The target is Replication factor A protein 3 from Diversisporales.

Target sequence: MSDVINKATPRINSTLLSKYRNEVVRLIGRVKESSKNSAVLEASDKGQIRILLSPETILQANKIVEIIGRVRDDHSLQELNTTNFGEEFDLDLYENAVQVAQKYSKLFF

Starting nanobody, numbered sequentially along the chain: EVQLVESGGGLVQAGGSLRLSCVASGIISNFGFAAWYRQPPGNERDWVATIFLDVTRYADSVKGRFTVSRDNAKNTLYLQMNSLEPEDTATYYCWDDDSDIWGQGTLVTVSS

Co-folded model of the target and the binder:
């Protein structure tokens, strides 16, 4: 069961939030601003996403992070897990990976 | 248990070369989307190189000296490091999209 959940945890960009409402997804982005309980990330497609942070999560501006989270009805992302990638990650290649994954999903259902 | 295992680190003099390897255990990964990072002593983790399918990208500090590649038959990710400099001293980590984890690292020390 956990392996199926991991494989069903898609990587997204900002335009895919409406497709995955109430599902758990993975998003890598750059922190634009952060406060105690929320942050704004710039996703690989340049869209901004509001993140609802757990109280113990501290993000720093300009860092690249991966958020595993649940998409809310208002298209914010409720953080379940955060991983820090430092100041650089190839978000352009990540966007390509998101697009390729969406294309294969449509082809194979 | 899923792990990424880096190897190939060691002590080398400036100007030398090393080849690092990264393999997955507990999961099959083809390293279709993967990256190398490094953490210099006392510093944060820095991006080194990324590979996605046939596209490779490099940090400016290593461009022309380092090459990331994979061997699909062996499911192994490589980092060829040439013309090493003392500032390349770091623990090198691989990351892999399929596993979404980091390896435990391999130490590279470049002496002057």
């Amino acid at each position: 069961m956990s392996d199926v959940i991991n494989k069903a945890t898609p990587r997204i960009n900002s335009t895919l939030l409406s497709k995955y409402r109430n599902e758990v997804v993975r998003l890598i982005g750059r922190v634009k601003e952060s406060s105690k309980n929320s942050a704004v990330l710039e996703a690989s497609d340049k869209g901004q996403i509001r993140i609802l942070l757990s109280p113990e999560t501290i993000l720093q501006a300009n860092k690249i992070v991966e958020i595993i989270g649940r998409v809310r009805d208002d298209h914010s992302l409720q953080e379940l897990n955060t991983t820090n990638f430092g100041e650089e990650f190839d978000l352009d290649l990540y966007e390509n990976a998101v697009q390729v994954a969406q294309k294969y999903s449509k082809l194979f259902f | 248990e899923v792990q990424l295992v880096e190897s190939g680190g060691g002590l080398v003099q400036a100007g030398g070369s090393l080849r690092l390897s990264c393999v997955a255990s507990g999961i099959i990964s083809n390293f279709g989307f993967a990256a190398w990072y490094r953490q210099p002593p006392g510093n944060e983790r820095d991006w080194v190189a990324t590979i996605f399918l046939d596209v490779t990208r490099y940090a400016d500090s290593v461009k022309g000296r380092f090459t990331v590649s994979r061997d699909n038959a062996k499911n192994t990710l490589y980092l060829q490091m040439n013309s090493l400099e003392p500032e390349d001293t770091a623990t090198y980590y691989c990351w892999d999209d399929d596993s979404d984890i980091w390896g435990q690292g391999t130490l590279v020390t470049v002496s002057s």

All structures and outcomes here are computed predictions, with no affinity measurements behind them.

## Mutant 1

Q: What does T50D + D100L do to the starting nanobody?

A: It is expected to hurt badly, leaving no reliable model of the complex. In CDR2, T50 rests against the target's D90 and L93, so an aspartate would put like charges together. In CDR3, D100 forms salt bridges with the target's R11 and R26, which leucine cannot make. Either change could be responsible.

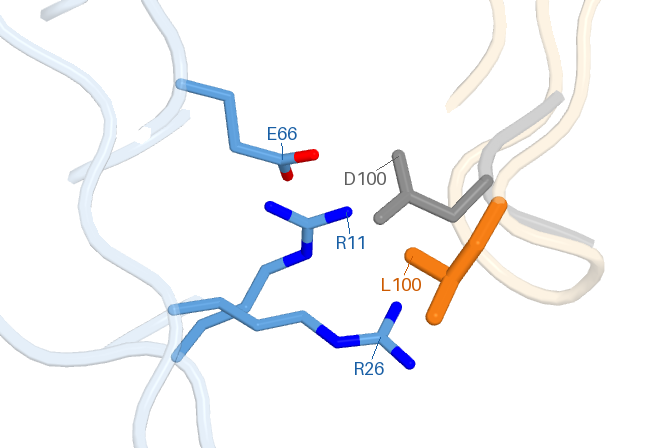
D100L is overlaid on the earlier pose near target R11, R26 and E66, with the old side chain gray, the new one orange and target residues blue. In every panel, a dashed line is a polar contact in that particular model; only those that persist from model to model count as bonds in the text.

## Mutant 2

Q: How does F52R + D100V fare?

A: A large loss is expected, and the binder's placement becomes uncertain. F52, in CDR2, lies against L93, N96 and A97 of a target helix. Arginine brings charge to that largely nonpolar patch, while valine removes the salt bridges of the binder's D100.

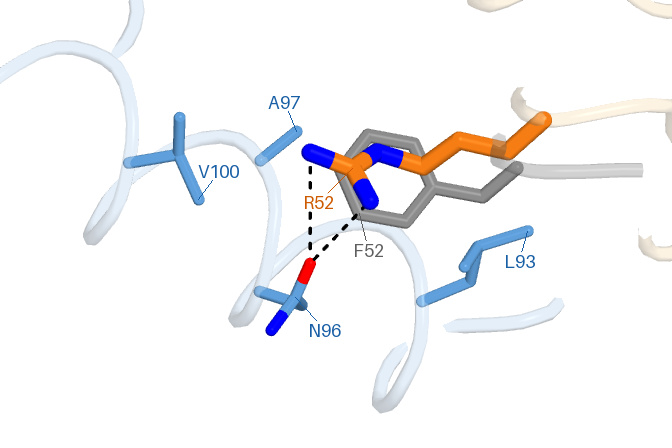
F52R is shown beside target L93, N96, A97 and V100.

## Mutant 3

Q: What about two conservative mutations, F33W + D100E?

A: They are expected to hurt severely, with no dependable pose. F33, in CDR1, nestles among the target's F89, L93, Y94 and A97, where tryptophan may be too bulky. Glutamate keeps the charge of the binder's D100 but reaches farther, perhaps spoiling the salt bridges or nearing the target's E66.

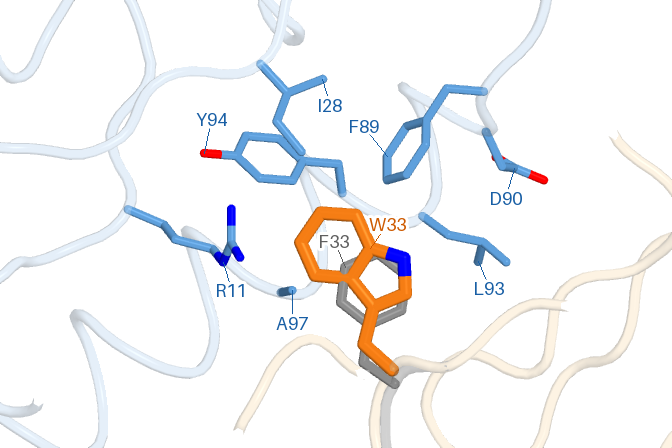
F33W is overlaid on the earlier pose among target F89, L93, Y94 and A97.

## Mutant 4

Q: Where does F52M + D97Q lead?

A: To a steep expected loss and an unresolved pose. Methionine stays hydrophobic but lacks the flat ring that F52 sets against the target helix. D97, in CDR3, forms a salt bridge with the target's R11, which neutral glutamine cannot reproduce.

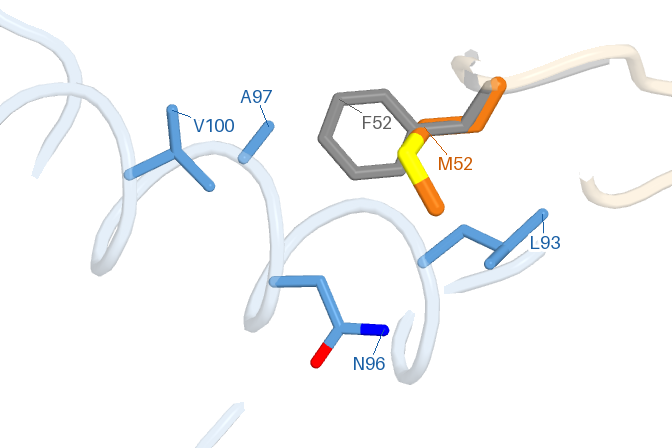
F52M is overlaid on the earlier pose by target L93, N96 and A97.

## Mutant 5

Q: What happens with G32D + D100N?

A: This pair is expected to hurt greatly, and the model cannot settle on a binding mode. G32, in CDR1, has no lasting target contact, though replacing glycine may strain the loop. Asparagine keeps the shape of the binder's D100 without the charge that attracts the target's arginines.

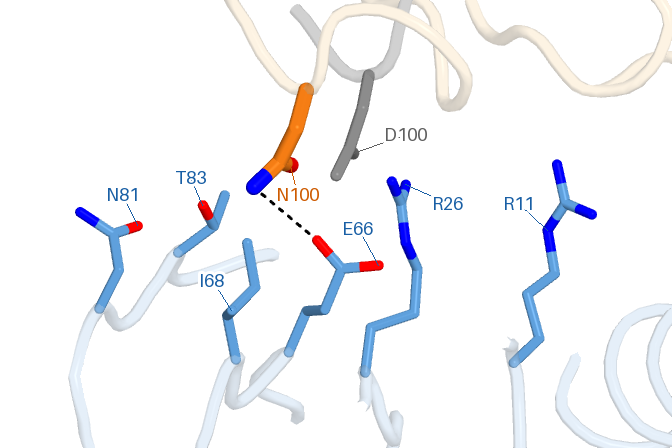
D100N is shown near target R11, R26 and E66.

## Mutant 6

Q: How does F52I + D100T compare with the starting design?

A: It too is expected to hurt badly, with no trustworthy pose. Branched isoleucine may cover the target's L93, N96 and A97 less well than a ring, and threonine gives up the salt bridges to R11 and R26.

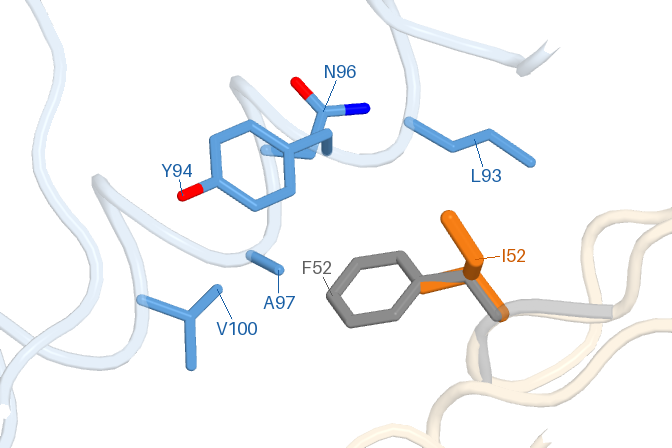
F52I is overlaid on the earlier pose beside target L93, N96 and A97.

## Mutant 7

Q: What comes of D97S + D100F, both in CDR3?

A: The pair is expected to hurt. The binder's S97 hydrogen-bonds through its backbone to the target's R11, and F100 leans on the target's I5 and R26. These contacts apparently do not make up for the lost salt bridges. In CDR2, T50 also loses the target's D90, and V55 loses L93.

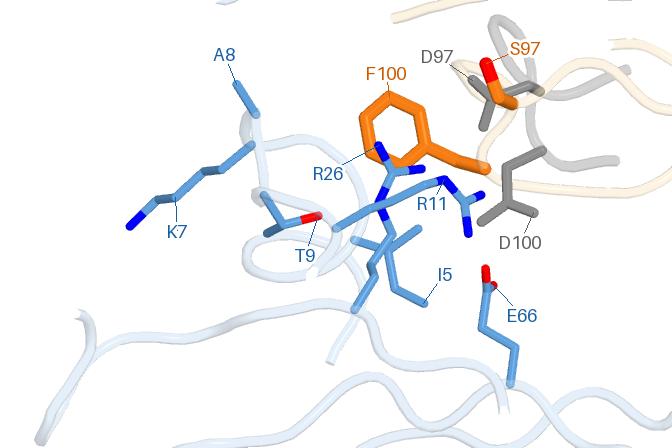
D100F and D97S are shown with target I5, R11, R26 and E66.

## Mutant 8

Q: What is the effect of R57N + W95M?

A: Little change is expected, although the binder adopts a different pose. R57, in CDR2, gives up a salt bridge with the target's D90 and contact with L93; asparagine instead meets F89 and D90, hydrogen-bonding to the latter's backbone. W95, in CDR3, lies against the target's F85 and F89, whereas methionine only grazes T83. The starting design remains the best design so far.

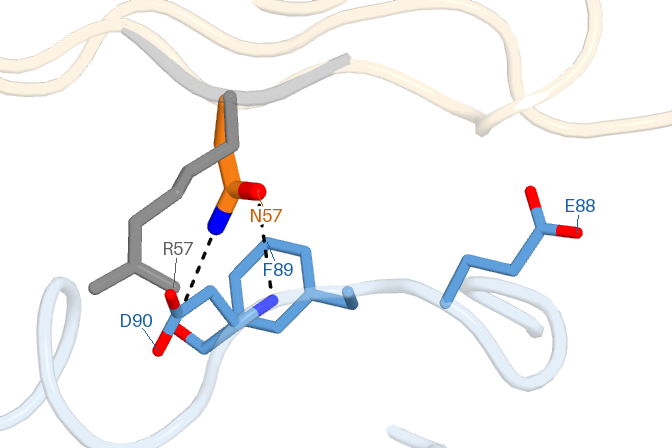
R57N is shown by target E88, F89 and D90, with the old binder overlaid on the new pose.

## Mutant 9

Q: What do two glycines, L53G + D100G, bring?

A: They are expected to hurt. Position 53, in CDR2, has no persistent target contact before or after. G100 only brushes the target's R11, R26 and E66, and the binder's T50 loses D90 and L93. The missing salt bridges or a looser CDR2 could be the cause.

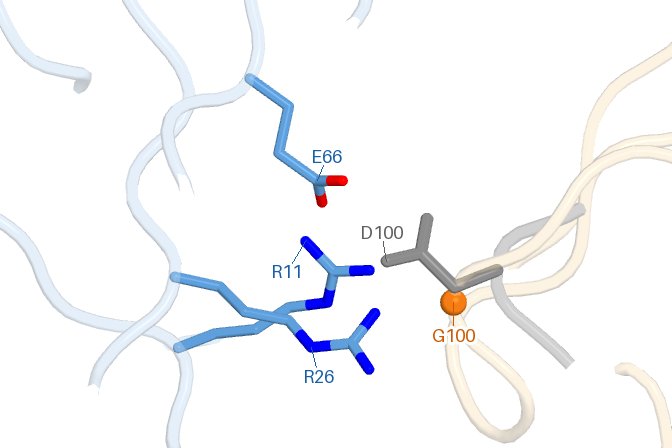
D100G is shown with target R11, R26 and E66.

## Mutant 10

Q: What should we expect from F52Y + D97F?

A: This mutant is expected to help, and it becomes the best design so far. The binder's Y52 keeps the ring against the target's L93, N96 and A97 and adds a hydrogen bond to N96. F97 trades the salt bridge with the target's R11 for a hydrogen bond from its own backbone, and fits against R11, Y94 and A97. Added nonpolar contact plausibly repays the lost charge, but the two mutations cannot be credited separately.

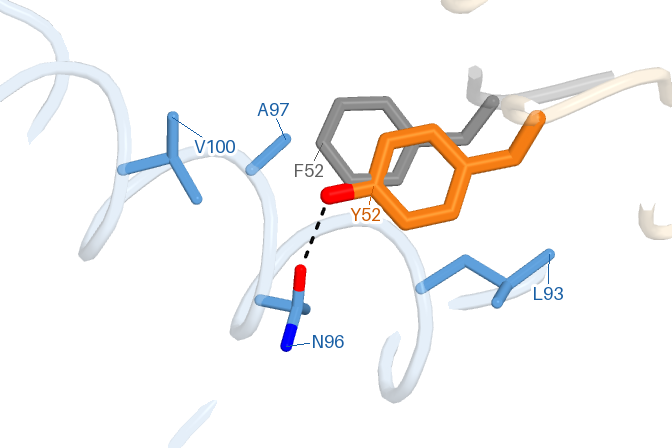
F52Y is shown beside target L93, N96, A97 and V100.

## Mutant 11

Q: With Y52 and F97 carried forward, what does Y52F + R57N do?

A: It is expected to hurt sharply, and no clear pose emerges. The binder gives up the hydrogen bond to the target's N96 and the salt bridge to D90. F52 and N57 coexist in mutant 8, so their effect seems to depend on the surrounding residues.

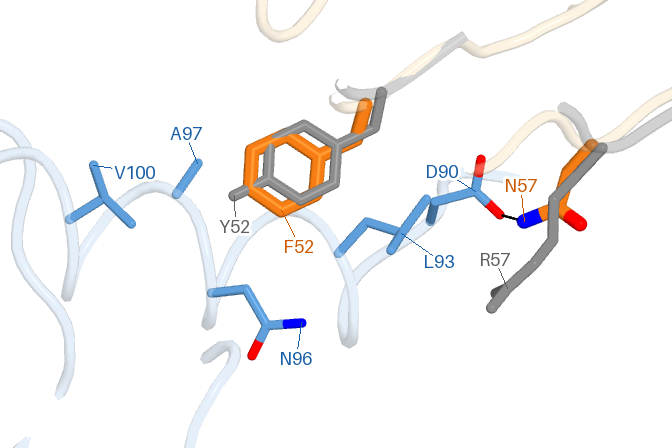
Y52F and R57N are shown with target D90, L93, N96 and A97.

## Mutant 12

Q: How does L53K + D98T turn out?

A: It is expected to help, and both mutations join the best design so far. Neither original residue holds a steady target contact. The binder's K53 merely skims the target's N96 and V100, and T98, in CDR3, still has no stable partner. These contacts do not explain the gain.

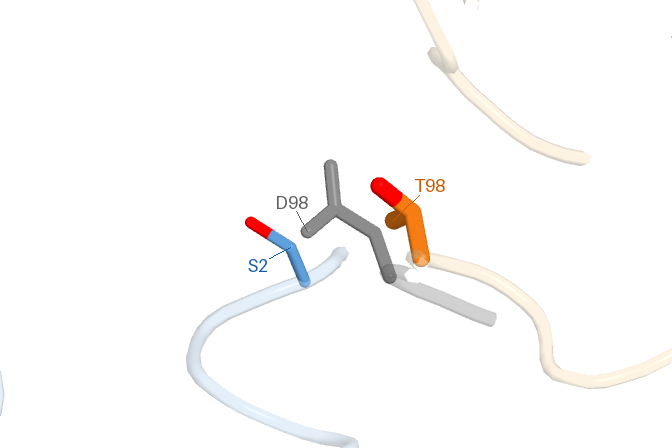
D98T is shown with target S2.

## Mutant 13

Q: What follows from S99V + D100T?

A: A heavy loss is expected, with the complex poorly defined. The binder's S99 has no regular target contact, but threonine removes the salt bridges from D100 to the target's R11 and R26. Two adjacent branched residues may also constrain CDR3.

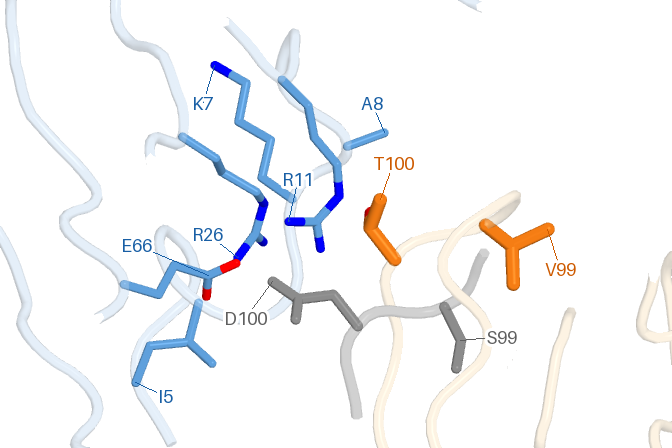
D100T and S99V are shown near target I5, R11, R26 and E66.

## Mutant 14

Q: And Y52F + R57Y?

A: These mutations are expected to hurt greatly, leaving the pose in doubt. In the best design so far, Y52 hydrogen-bonds to the target's N96 and the backbone of A97, while R57 pairs with both D90 and D92. Phenylalanine lacks the hydroxyl for the first job, and tyrosine the charge for the second.

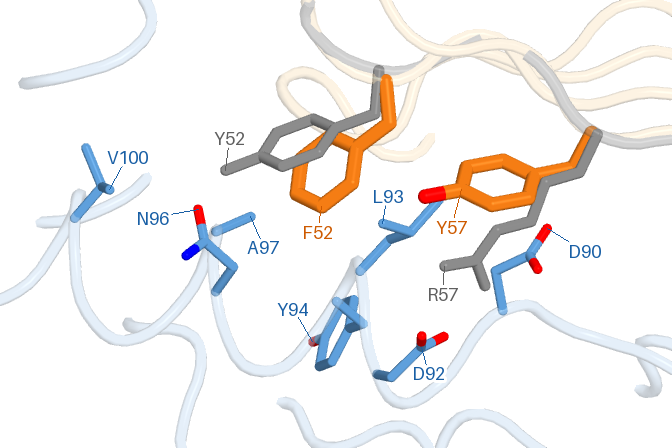
Y52F and R57Y are overlaid on the earlier pose by target D90, D92, N96 and A97.

## Mutant 15

Q: What does Y52K + D100I do?

A: The expected damage is large, and no firm pose is found. Lysine swaps the ring on the target helix for a flexible, charged chain. Isoleucine places a branched hydrocarbon where the binder's D100 meets the target's arginines.

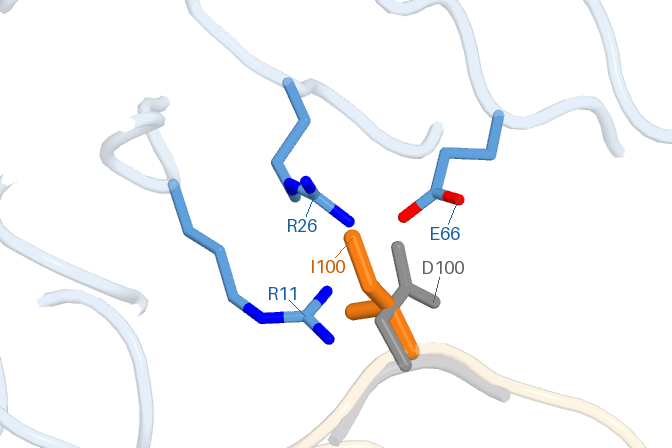
D100I is overlaid on the earlier pose near target R11, R26 and E66.

## Mutant 16

Q: How about Y52E + W95Y?

A: The combination is expected to hurt badly, without a credible pose. Glutamate probably suits the target's L93 and A97 poorly. Tyrosine at binder position 95 stays aromatic but offers less surface to the target's F85 and F89.

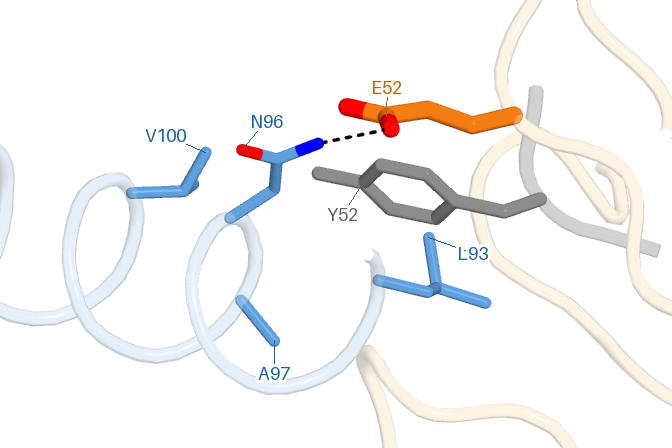
Y52E is shown beside target L93, N96, A97 and V100.

## Mutant 17

Q: What results from I28Y + D100G?

A: It is expected to help and becomes the best design so far. Binder position 28, in CDR1, makes no steady target contact as either residue. G100 gives up the salt bridges, but its backbone hydrogen-bonds to the target's R26, and no acid now sits near E66. D100G is also part of the expected loss in mutant 9, so its partner mutation or the altered CDR3 probably matters.

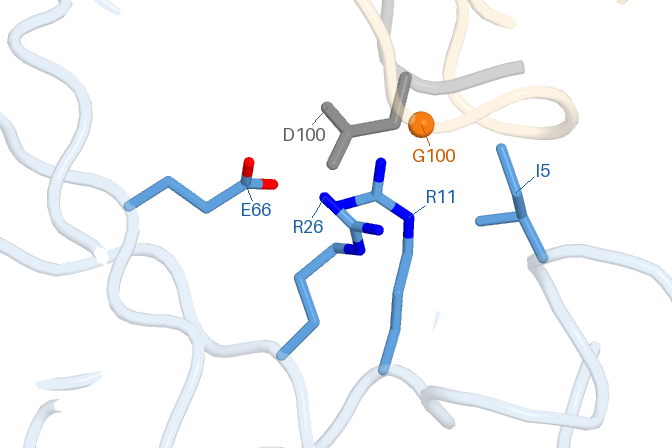
D100G is shown with target I5, R11, R26 and E66.

## Mutant 18

Q: What do we get from Y52Q + R57H?

A: The pair is expected to hurt severely, and the binder cannot be placed with confidence. Glutamine can hydrogen-bond but has no ring to lay on the target helix. Histidine, shorter than arginine and mostly neutral, is unlikely to bridge the target's D90 and D92.

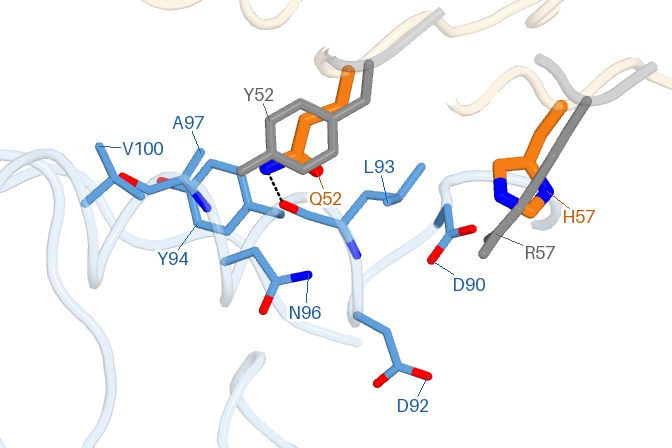
Y52Q and R57H are overlaid with target D90, D92, L93, N96 and A97.

## The resulting design

The best design overall is mutant 17, carrying I28Y + F52Y + L53K + D97F + D98T + D100G. It is predicted to bind far better than the starting nanobody, with a confidently modelled interface.

Final sequence: EVQLVESGGGLVQAGGSLRLSCVASGIYSNFGFAAWYRQPPGNERDWVATIYKDVTRYADSVKGRFTVSRDNAKNTLYLQMNSLEPEDTATYYCWDFTSGIWGQGTLVTVSS

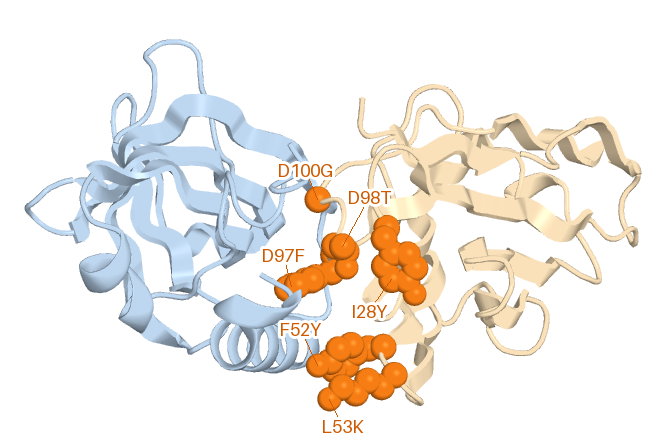
The final complex shows the target in pale blue and the binder in pale orange, with side chains changed from the start as orange spheres.

## What this target wants

The predictions favor aromatic rings against the target's helix from L93 to V98. The binder's F33 covers L93, Y94 and A97, along with neighboring F89. Y52 combines ring contact with hydrogen bonds to N96 and A97, and F97 spans R11, Y94, A97 and V98. Beside them, a long, positive side chain at binder position 57 suits the target's D90 and D92, while T50 hydrogen-bonds to D90.

The target's F85 is met by more binder aromatics: Y37, W95 and W102. The binder's W47 lies against E88, and E44 pairs with K63. Of these binder positions only 95 is varied, so the case for the others rests on contacts alone.

Near the target's R11 and R26, the predictions allow backbone hydrogen bonds in place of salt bridges: the binder's F97 reaches R11, G100 reaches R26, and T98 reaches N6. Position 100 does best with aspartate or, in the final setting, glycine.

The predictions argue against a nonaromatic residue at binder position 52, other side chains at 100, and losing the Y52 hydroxyl together with the R57 charge. Because every mutant changes two residues, these preferences are inferred from pairs.